Student: The target is a DUF982 domain-containing protein from an unclassified Mesorhizobium: MALHWFNPPVPVRTERPGIIRNVNNAEKAGEELMKWTKRGPCWDLAVRVCMAVIFDEMGAEEARKAFLAAAKEEGTLLPPNGK

The starting nanobody, numbered sequentially along its chain, is: QVQLQESGGGLVQAGGSLRLSCTTSGFSISGVSASWFRQAPGEEREFVGRIIVLFGASRYADSVKGRFTISRDNAKNTFYLQMNSLKTEDTAVYYCAARNIEADRTYWGQGTQVTVSS

Predicted structure:
Amino acid sequence: MALHWFNPPVPVRTERPGIIRNVNNAEKAGEELMKWTKRGPCWDLAVRVCMAVIFDEMGAEEARKAFLAAAKEEGTLLPPNGK
Amino acid sequence: QVQLQESGGGLVQAGGSLRLSCTTSGFSISGVSASWFRQAPGEEREFVGRIIVLFGASRYADSVKGRFTISRDNAKNTFYLQMNSLKTEDTAVYYCAARNIEADRTYWGQGTQVTVSS
Repeated sequence: MALHWFNPPVPVRTERPGIIRNVNNAEKAGEELMKWTKRGPCWDLAVRVCMAVIFDEMGAEEARKAFLAAAKEEGTLLPPNGK
Repeated sequence: QVQLQESGGGLVQAGGSLRLSCTTSGFSISGVSASWFRQAPGEEREFVGRIIVLFGASRYADSVKGRFTISRDNAKNTFYLQMNSLKTEDTAVYYCAARNIEADRTYWGQGTQVTVSS
């Protein structure tokens, strides 16, 4: 079975200030999603897409895109170069 | 070291039931996914079912849907495959597999034989 890697990874804030988590696969993305609180439409889609990817029904890039949108919605996505 | 061990295989008559176990060591079964596969002699290995522990979701091959169920017991570090309404075409060696989010690979058990007689 193939791993579901994100390339590039998605950088998000953690519960510890100053500590960044680079989410690099659909499995880790699922774990992050379950910690989040807003749970809006982007979150709902990301959960469904991550499930589909982990079931080998969809490609990892789809989960990366959906997770990135959900991270923006939650307010935890880090800007790529500190802009 | 991560290891998976299947047990519970044996001889059963068609229409019968059997429960397979997959006991893990070296990691918690709160890992992301666990799967069952099977292989009959001279055939390719076939997907049977998968559970994603994080989401509480499962999928099954069409050939077993409604007859087979995957469950878990975290206290025993064990996944189960409950097989009901068994048919002779279910005869195969059954393998469990697990993917842990800390590891970059899938781990496989050694297999357990299930034989369904008419």

Every structure and every effect on binding discussed here comes from computation, not experiment.

Tell me whether Arg99Leu affects how the nanobody binds the target.

Tutor: It seems to: predicted binding improves. In the binder's CDR3, Arg99 forms a salt bridge with target Glu27, hydrogen-bonds to the backbone of target Ala2 and touches Leu3 next to it. Leucine gives up both polar links and rests against target Met1 and Glu27, while binder Ile101 picks up target Leu3. A compact hydrophobic side chain may suit the target's greasy N-terminus better. This mutant becomes the current lead.

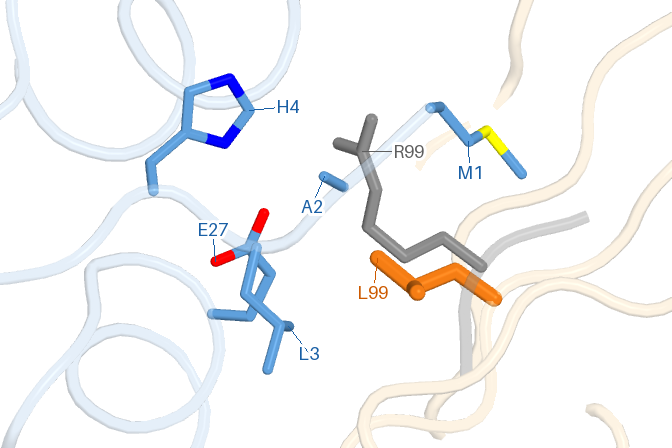
Arg99Leu, with the old side chain gray, the new one orange, and target residues including Met1, Leu3 and Glu27 blue. Only one of the repeated predictions is pictured each time, with dashes for its possible hydrogen bonds; the discussion ignores those that don't recur across predictions.

Student: Is Asp104Glu likely to strengthen binding?

Tutor: Yes, the prediction says so. Both acids at this CDR3 position lie against target Leu3 and Trp5, but glutamate also forms a salt bridge with target Lys28. Its extra methylene probably supplies the reach. The change is kept.

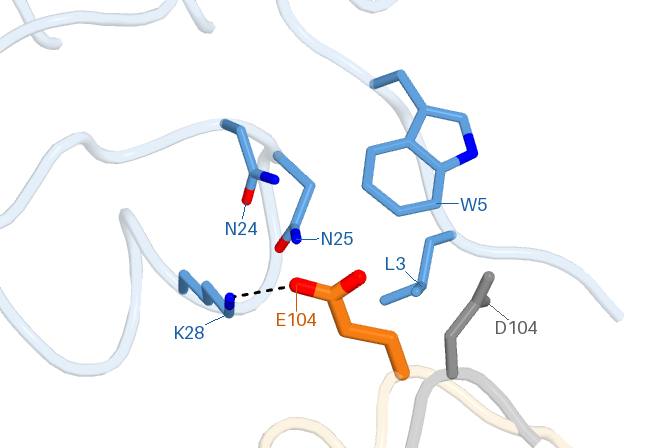
Asp104Glu beside target Leu3, Trp5 and Lys28.

Student: Does Thr106Asp cost us anything in binding?

Tutor: No, it is predicted to gain binding, and it joins the current lead. This CDR3 residue stays against target Met1, though threonine's hydrogen bond to that backbone is absent in this model. Binder Leu99 also gains target Ala2. An acid may suit the positive amino terminus nearby, but the contacts don't settle the reason.

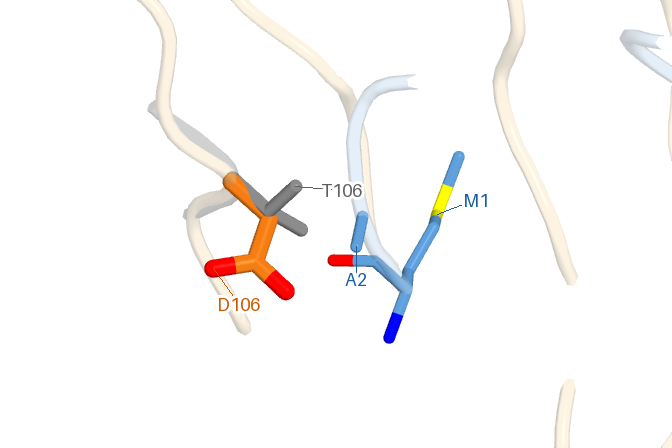
Thr106Asp with target Met1 and Ala2.

Student: Would the Ala57Trp mutant be preferred over the current lead?

Tutor: No, the current lead is predicted to bind far better. Ala57, in CDR2, sits against target Met51 and Phe55. Tryptophan trades target Phe55 for Val47, and the salt bridge from binder Arg50 to target Asp56 disappears. The large ring seems to disrupt a close fit.

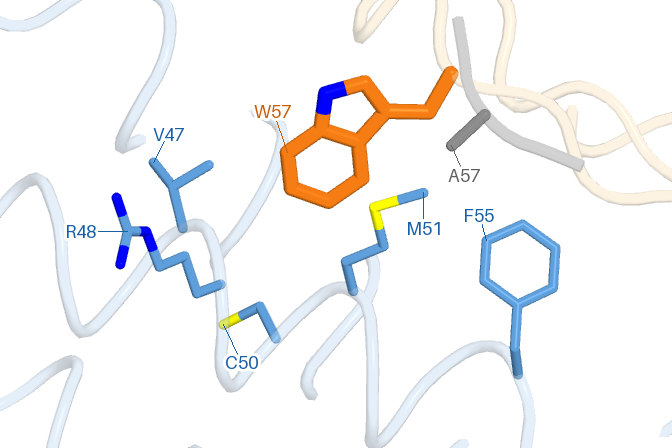
Ala57Trp near target Val47, Met51 and Phe55.

Student: Tell me whether Ile52Val affects binding.

Tutor: It doesn't appear to in the predictions, so isoleucine stays. Ile52, in CDR2, meets a hydrophobic helical patch of target Met51, Ile54 and Phe55. Valine, one carbon smaller, keeps the last two, suggesting that the Met51 contact is dispensable here.

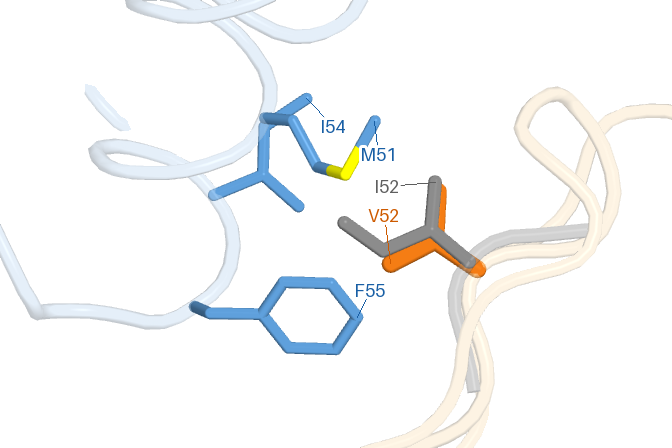
Ile52Val with target Met51, Ile54 and Phe55.

Student: Is Arg59Gly likely to strengthen binding?

Tutor: No, it is expected to weaken it greatly. Arg59, in CDR2, lies against target Phe55 and pairs its charge with target Glu57. Glycine has no side chain, so the salt bridge goes and the ring is only grazed.

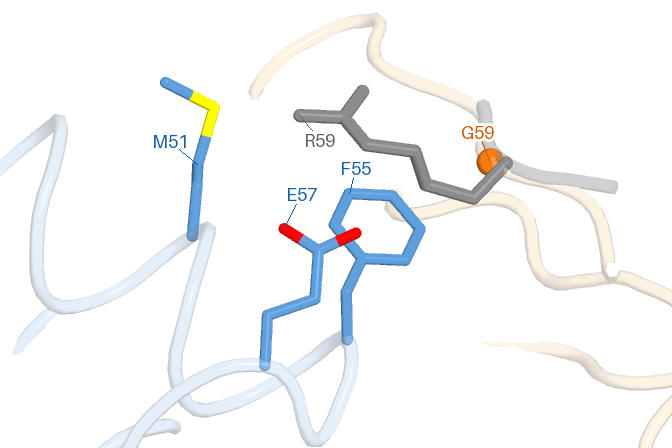
Arg59Gly beside target Met51, Phe55 and Glu57.

Student: Does Arg59Asn cost us anything?

Tutor: Yes, a great deal of predicted binding is lost. Asparagine keeps the contact with target Phe55 but cannot form the salt bridge to target Glu57. Together with glycine, that points to the charge pair as arginine's key contribution.

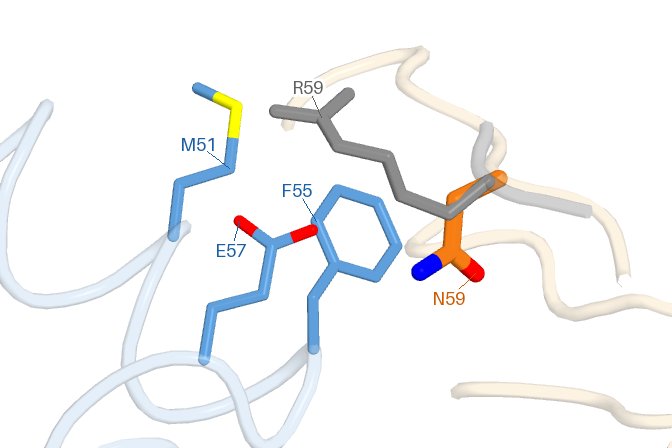
Arg59Asn beside target Met51, Phe55 and Glu57.

Student: Would Ile52Tyr be preferred over the current lead for engaging the target?

Tutor: No, the current lead binds better in the model. Tyrosine keeps target Ile54 and Phe55, loses Met51 and adds a hydrogen bond to the backbone of target Glu27. Valine loses Met51 without penalty, so the ring's bulk or shape is the likelier problem.

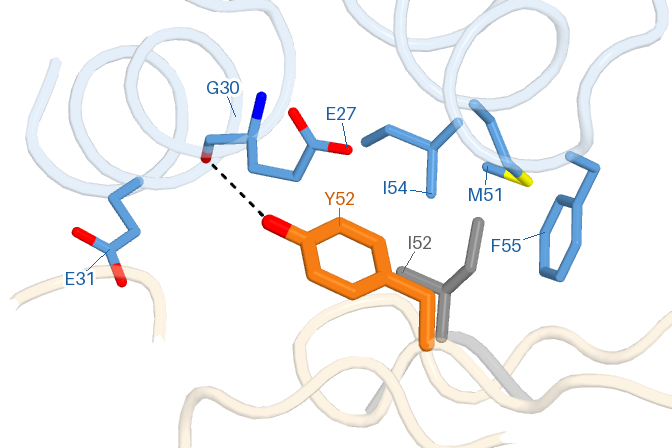
Ile52Tyr among target Glu27, Met51, Ile54 and Phe55.

Student: Tell me whether Arg50Phe affects binding.

Tutor: It seems to: computed binding weakens. Arg50, in CDR2, touches target Phe55, hydrogen-bonds to the backbone of target Ile54 and forms a salt bridge with target Asp56. Phenylalanine contacts target Met1, Ile54 and Phe55, but that nonpolar packing apparently cannot replace the two polar links.

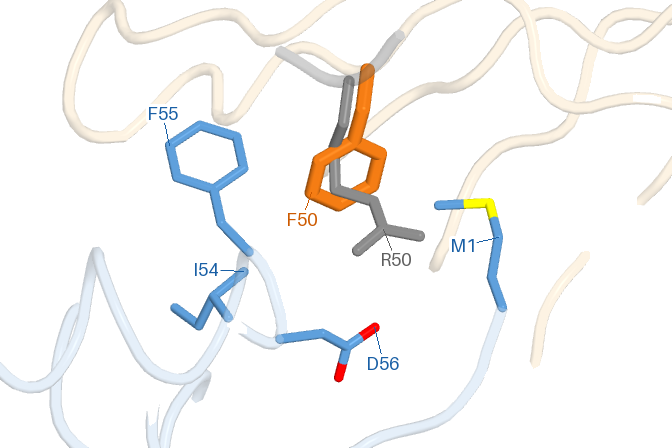
Arg50Phe with target Met1, Ile54, Phe55 and Asp56.

Student: Is Ala34Val + Leu54Ile likely to strengthen binding?

Tutor: Yes, stronger binding is predicted, and both changes enter the current lead. Binder position 34, in CDR1, has no consistent target contact with either residue. In CDR2, Leu54 touches target Gly30, Glu31 and Met34, whereas isoleucine keeps only Gly30. These contacts don't explain the gain, and neither change can take the credit alone.

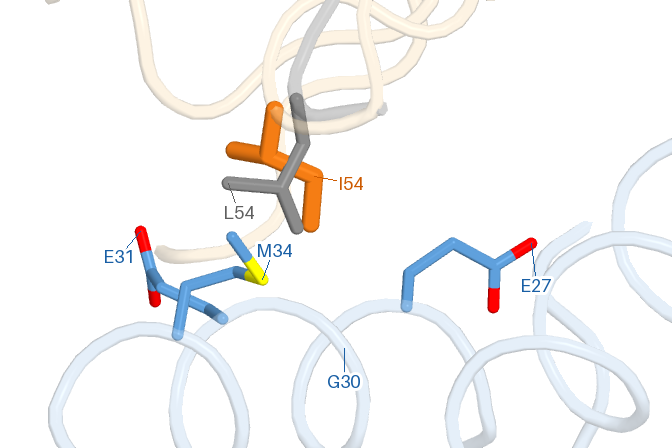
Leu54Ile near target Gly30, Glu31 and Met34.

Student: Does Ile52Leu cost us anything in binding?

Tutor: Yes, modelled binding drops. Like valine, leucine holds target Ile54 and Phe55 and loses Met51. The binder's own Phe55 also loses target Cys50. Since valine is tolerated while leucine and tyrosine are not, this position may need a compact side chain branched at the beta carbon.

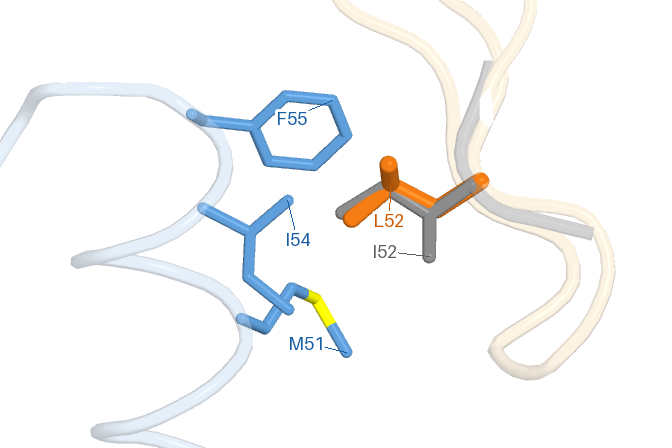
Ile52Leu with target Met51, Ile54 and Phe55.

Student: Would Phe55Ser in the binder be preferred over the current lead?

Tutor: No, the current lead is expected to bind far better. This CDR2 ring nestles among the target's helical residues Gly30, Met34, Val47, Cys50 and Met51. With serine, the nanobody cannot be placed reliably on the target, so its new contacts are unknown. A small polar residue probably removes a central hydrophobic anchor.

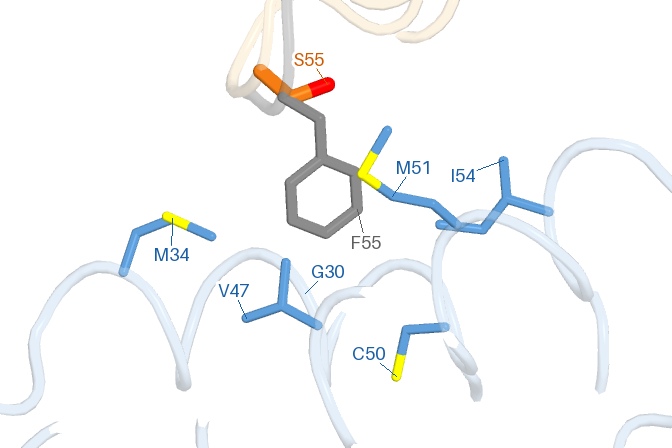
Phe55Ser with target Gly30, Met34, Val47, Cys50 and Met51.

Student: Tell me whether Gly31Lys + Ala57Met affects binding.

Tutor: It seems to: predicted binding weakens sharply. Gly31, in CDR1, only brushes target Glu31, while lysine forms a salt bridge with it. Methionine keeps alanine's partners, target Met51 and Phe55, but binder Arg50 loses its hydrogen bond to the target backbone and binder Ile52 loses target Met51. Crowding at 57 would fit the tryptophan result, though this pair doesn't isolate it.

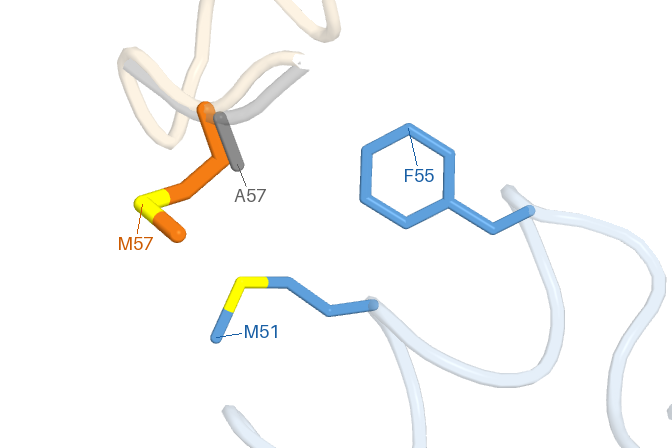
Ala57Met beside target Met51 and Phe55.

Student: Is Val32Phe likely to strengthen binding?

Tutor: No, it is predicted to weaken it. Val32, in CDR1, has no stable hold on the target, whereas phenylalanine reaches target Glu27, Glu31 and Ile54. Meanwhile binder Arg50 loses its hydrogen bond, and binder Ile52 and Phe55 lose target Met51 and Cys50, respectively. The new ring seems to make its contacts at CDR2's expense.

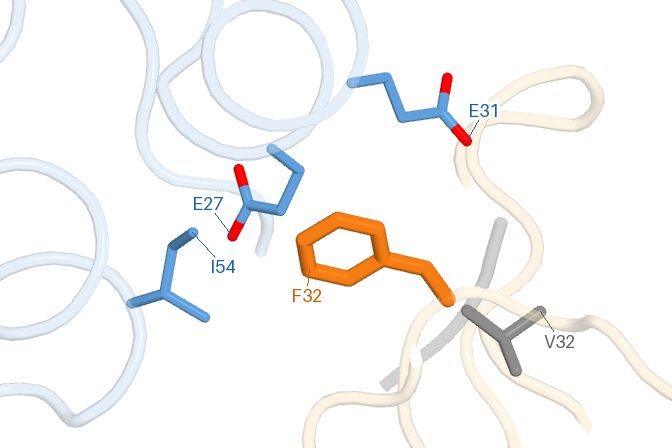
Val32Phe near target Glu27, Glu31 and Ile54.

Student: Does Ile54Asn + Ser58Leu cost us anything?

Tutor: Yes, computed binding falls. Binder Ile54 rests on target Gly30, while asparagine only skims target Gly30, Glu31 and Met34. Position 58, also in CDR2, hardly meets target Phe55 with either residue. Lost hydrophobic packing at 54 is a plausible cause, but either change could contribute.

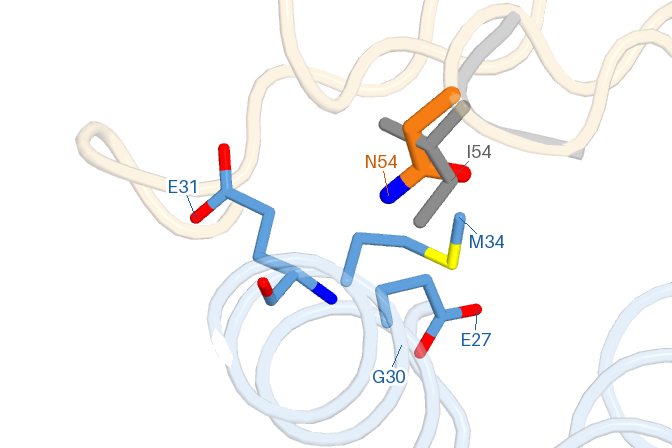
Ile54Asn with target Gly30, Glu31 and Met34.

Student: Would Ile101His be preferred over the current lead?

Tutor: No, neither is predicted to bind better, so isoleucine stays. Both residues at this CDR3 position lie against target Glu27 and Lys28. Histidine adds a hydrogen bond to target Glu31, but binder Glu102 now sits near that same acid, and their repulsion may cancel the benefit.

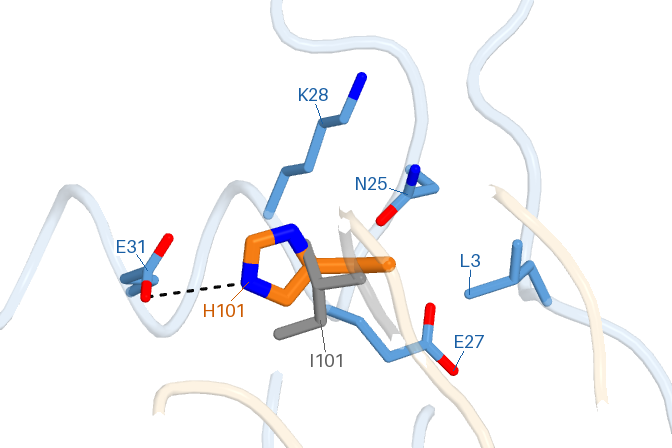
Ile101His beside target Glu27, Lys28 and Glu31.

Student: Tell me whether Ile54Ala affects binding.

Tutor: It seems to: modelled binding weakens. Alanine gives up isoleucine's packing against target Gly30 and makes only glancing contact with that helix. Glycine leaves a hollow on a helix surface, and a larger hydrophobic side chain probably fills it better.

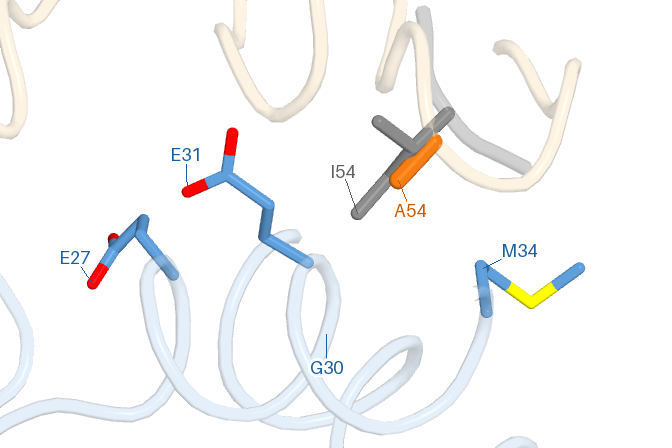
Ile54Ala near target Gly30, Glu31 and Met34.

Student: Is Ile54Leu + Leu99Ile likely to strengthen binding?

Tutor: No, it is predicted to be about neutral, and neither change is kept. Leucine at 54 regains target Glu31 and Met34 alongside Gly30. Isoleucine at 99 keeps target Met1 and Leu3 but loses Ala2, while binder Trp108 gains target Met1. Both sites may accept either isomer, or the two effects may offset each other.

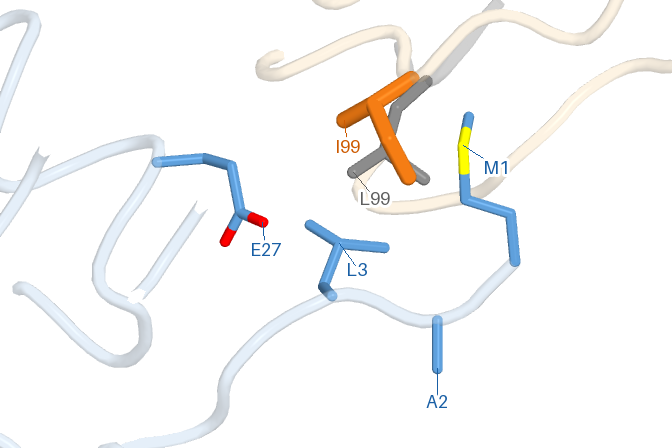
Leu99Ile with target Met1, Ala2 and Leu3.

Student: Which design comes out best overall?

Tutor: The one carrying Ala34Val + Leu54Ile + Arg99Leu + Asp104Glu + Thr106Asp. It is predicted to bind far better than the starting nanobody, and its interface is modelled with confidence. Its sequence is: QVQLQESGGGLVQAGGSLRLSCTTSGFSISGVSVSWFRQAPGEEREFVGRIIVIFGASRYADSVKGRFTISRDNAKNTFYLQMNSLKTEDTAVYYCAALNIEAERDYWGQGTQVTVSS

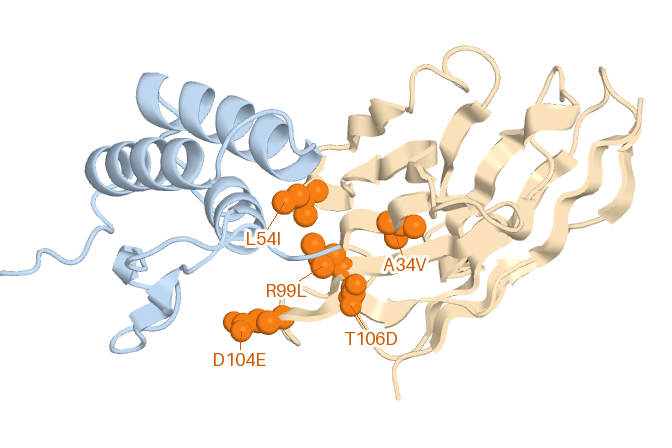
The whole final complex, with the target pale blue, the binder pale orange and the side chains that differ from the start as orange spheres.

Student: So what does this target want from a binder?

Tutor: The predictions favor a hydrophobic CDR2 against the target's helices. In the binder, that means an aromatic anchor at Phe55, beta-branched isoleucine or valine at 52, and a sizeable aliphatic residue at 54, where the best design has isoleucine together with Val34. Beside these, binder Arg50 and Arg59 flank target Phe55 and pair with target Asp56 and Glu57.

In CDR3, they favor an aliphatic residue at 99 against the target's first three residues, and glutamate at 104 to reach target Lys28. Aspartate is favored at 106, where in the final model it both touches target Met1 and hydrogen-bonds to its backbone. Position 101 accepts isoleucine or histidine.

They argue against replacing either of those CDR2 arginines, shrinking binder 54 or 55, putting leucine or tyrosine at 52, or adding bulk at 32 or 57, where a larger side chain appears to disturb the contacts that CDR2 already makes.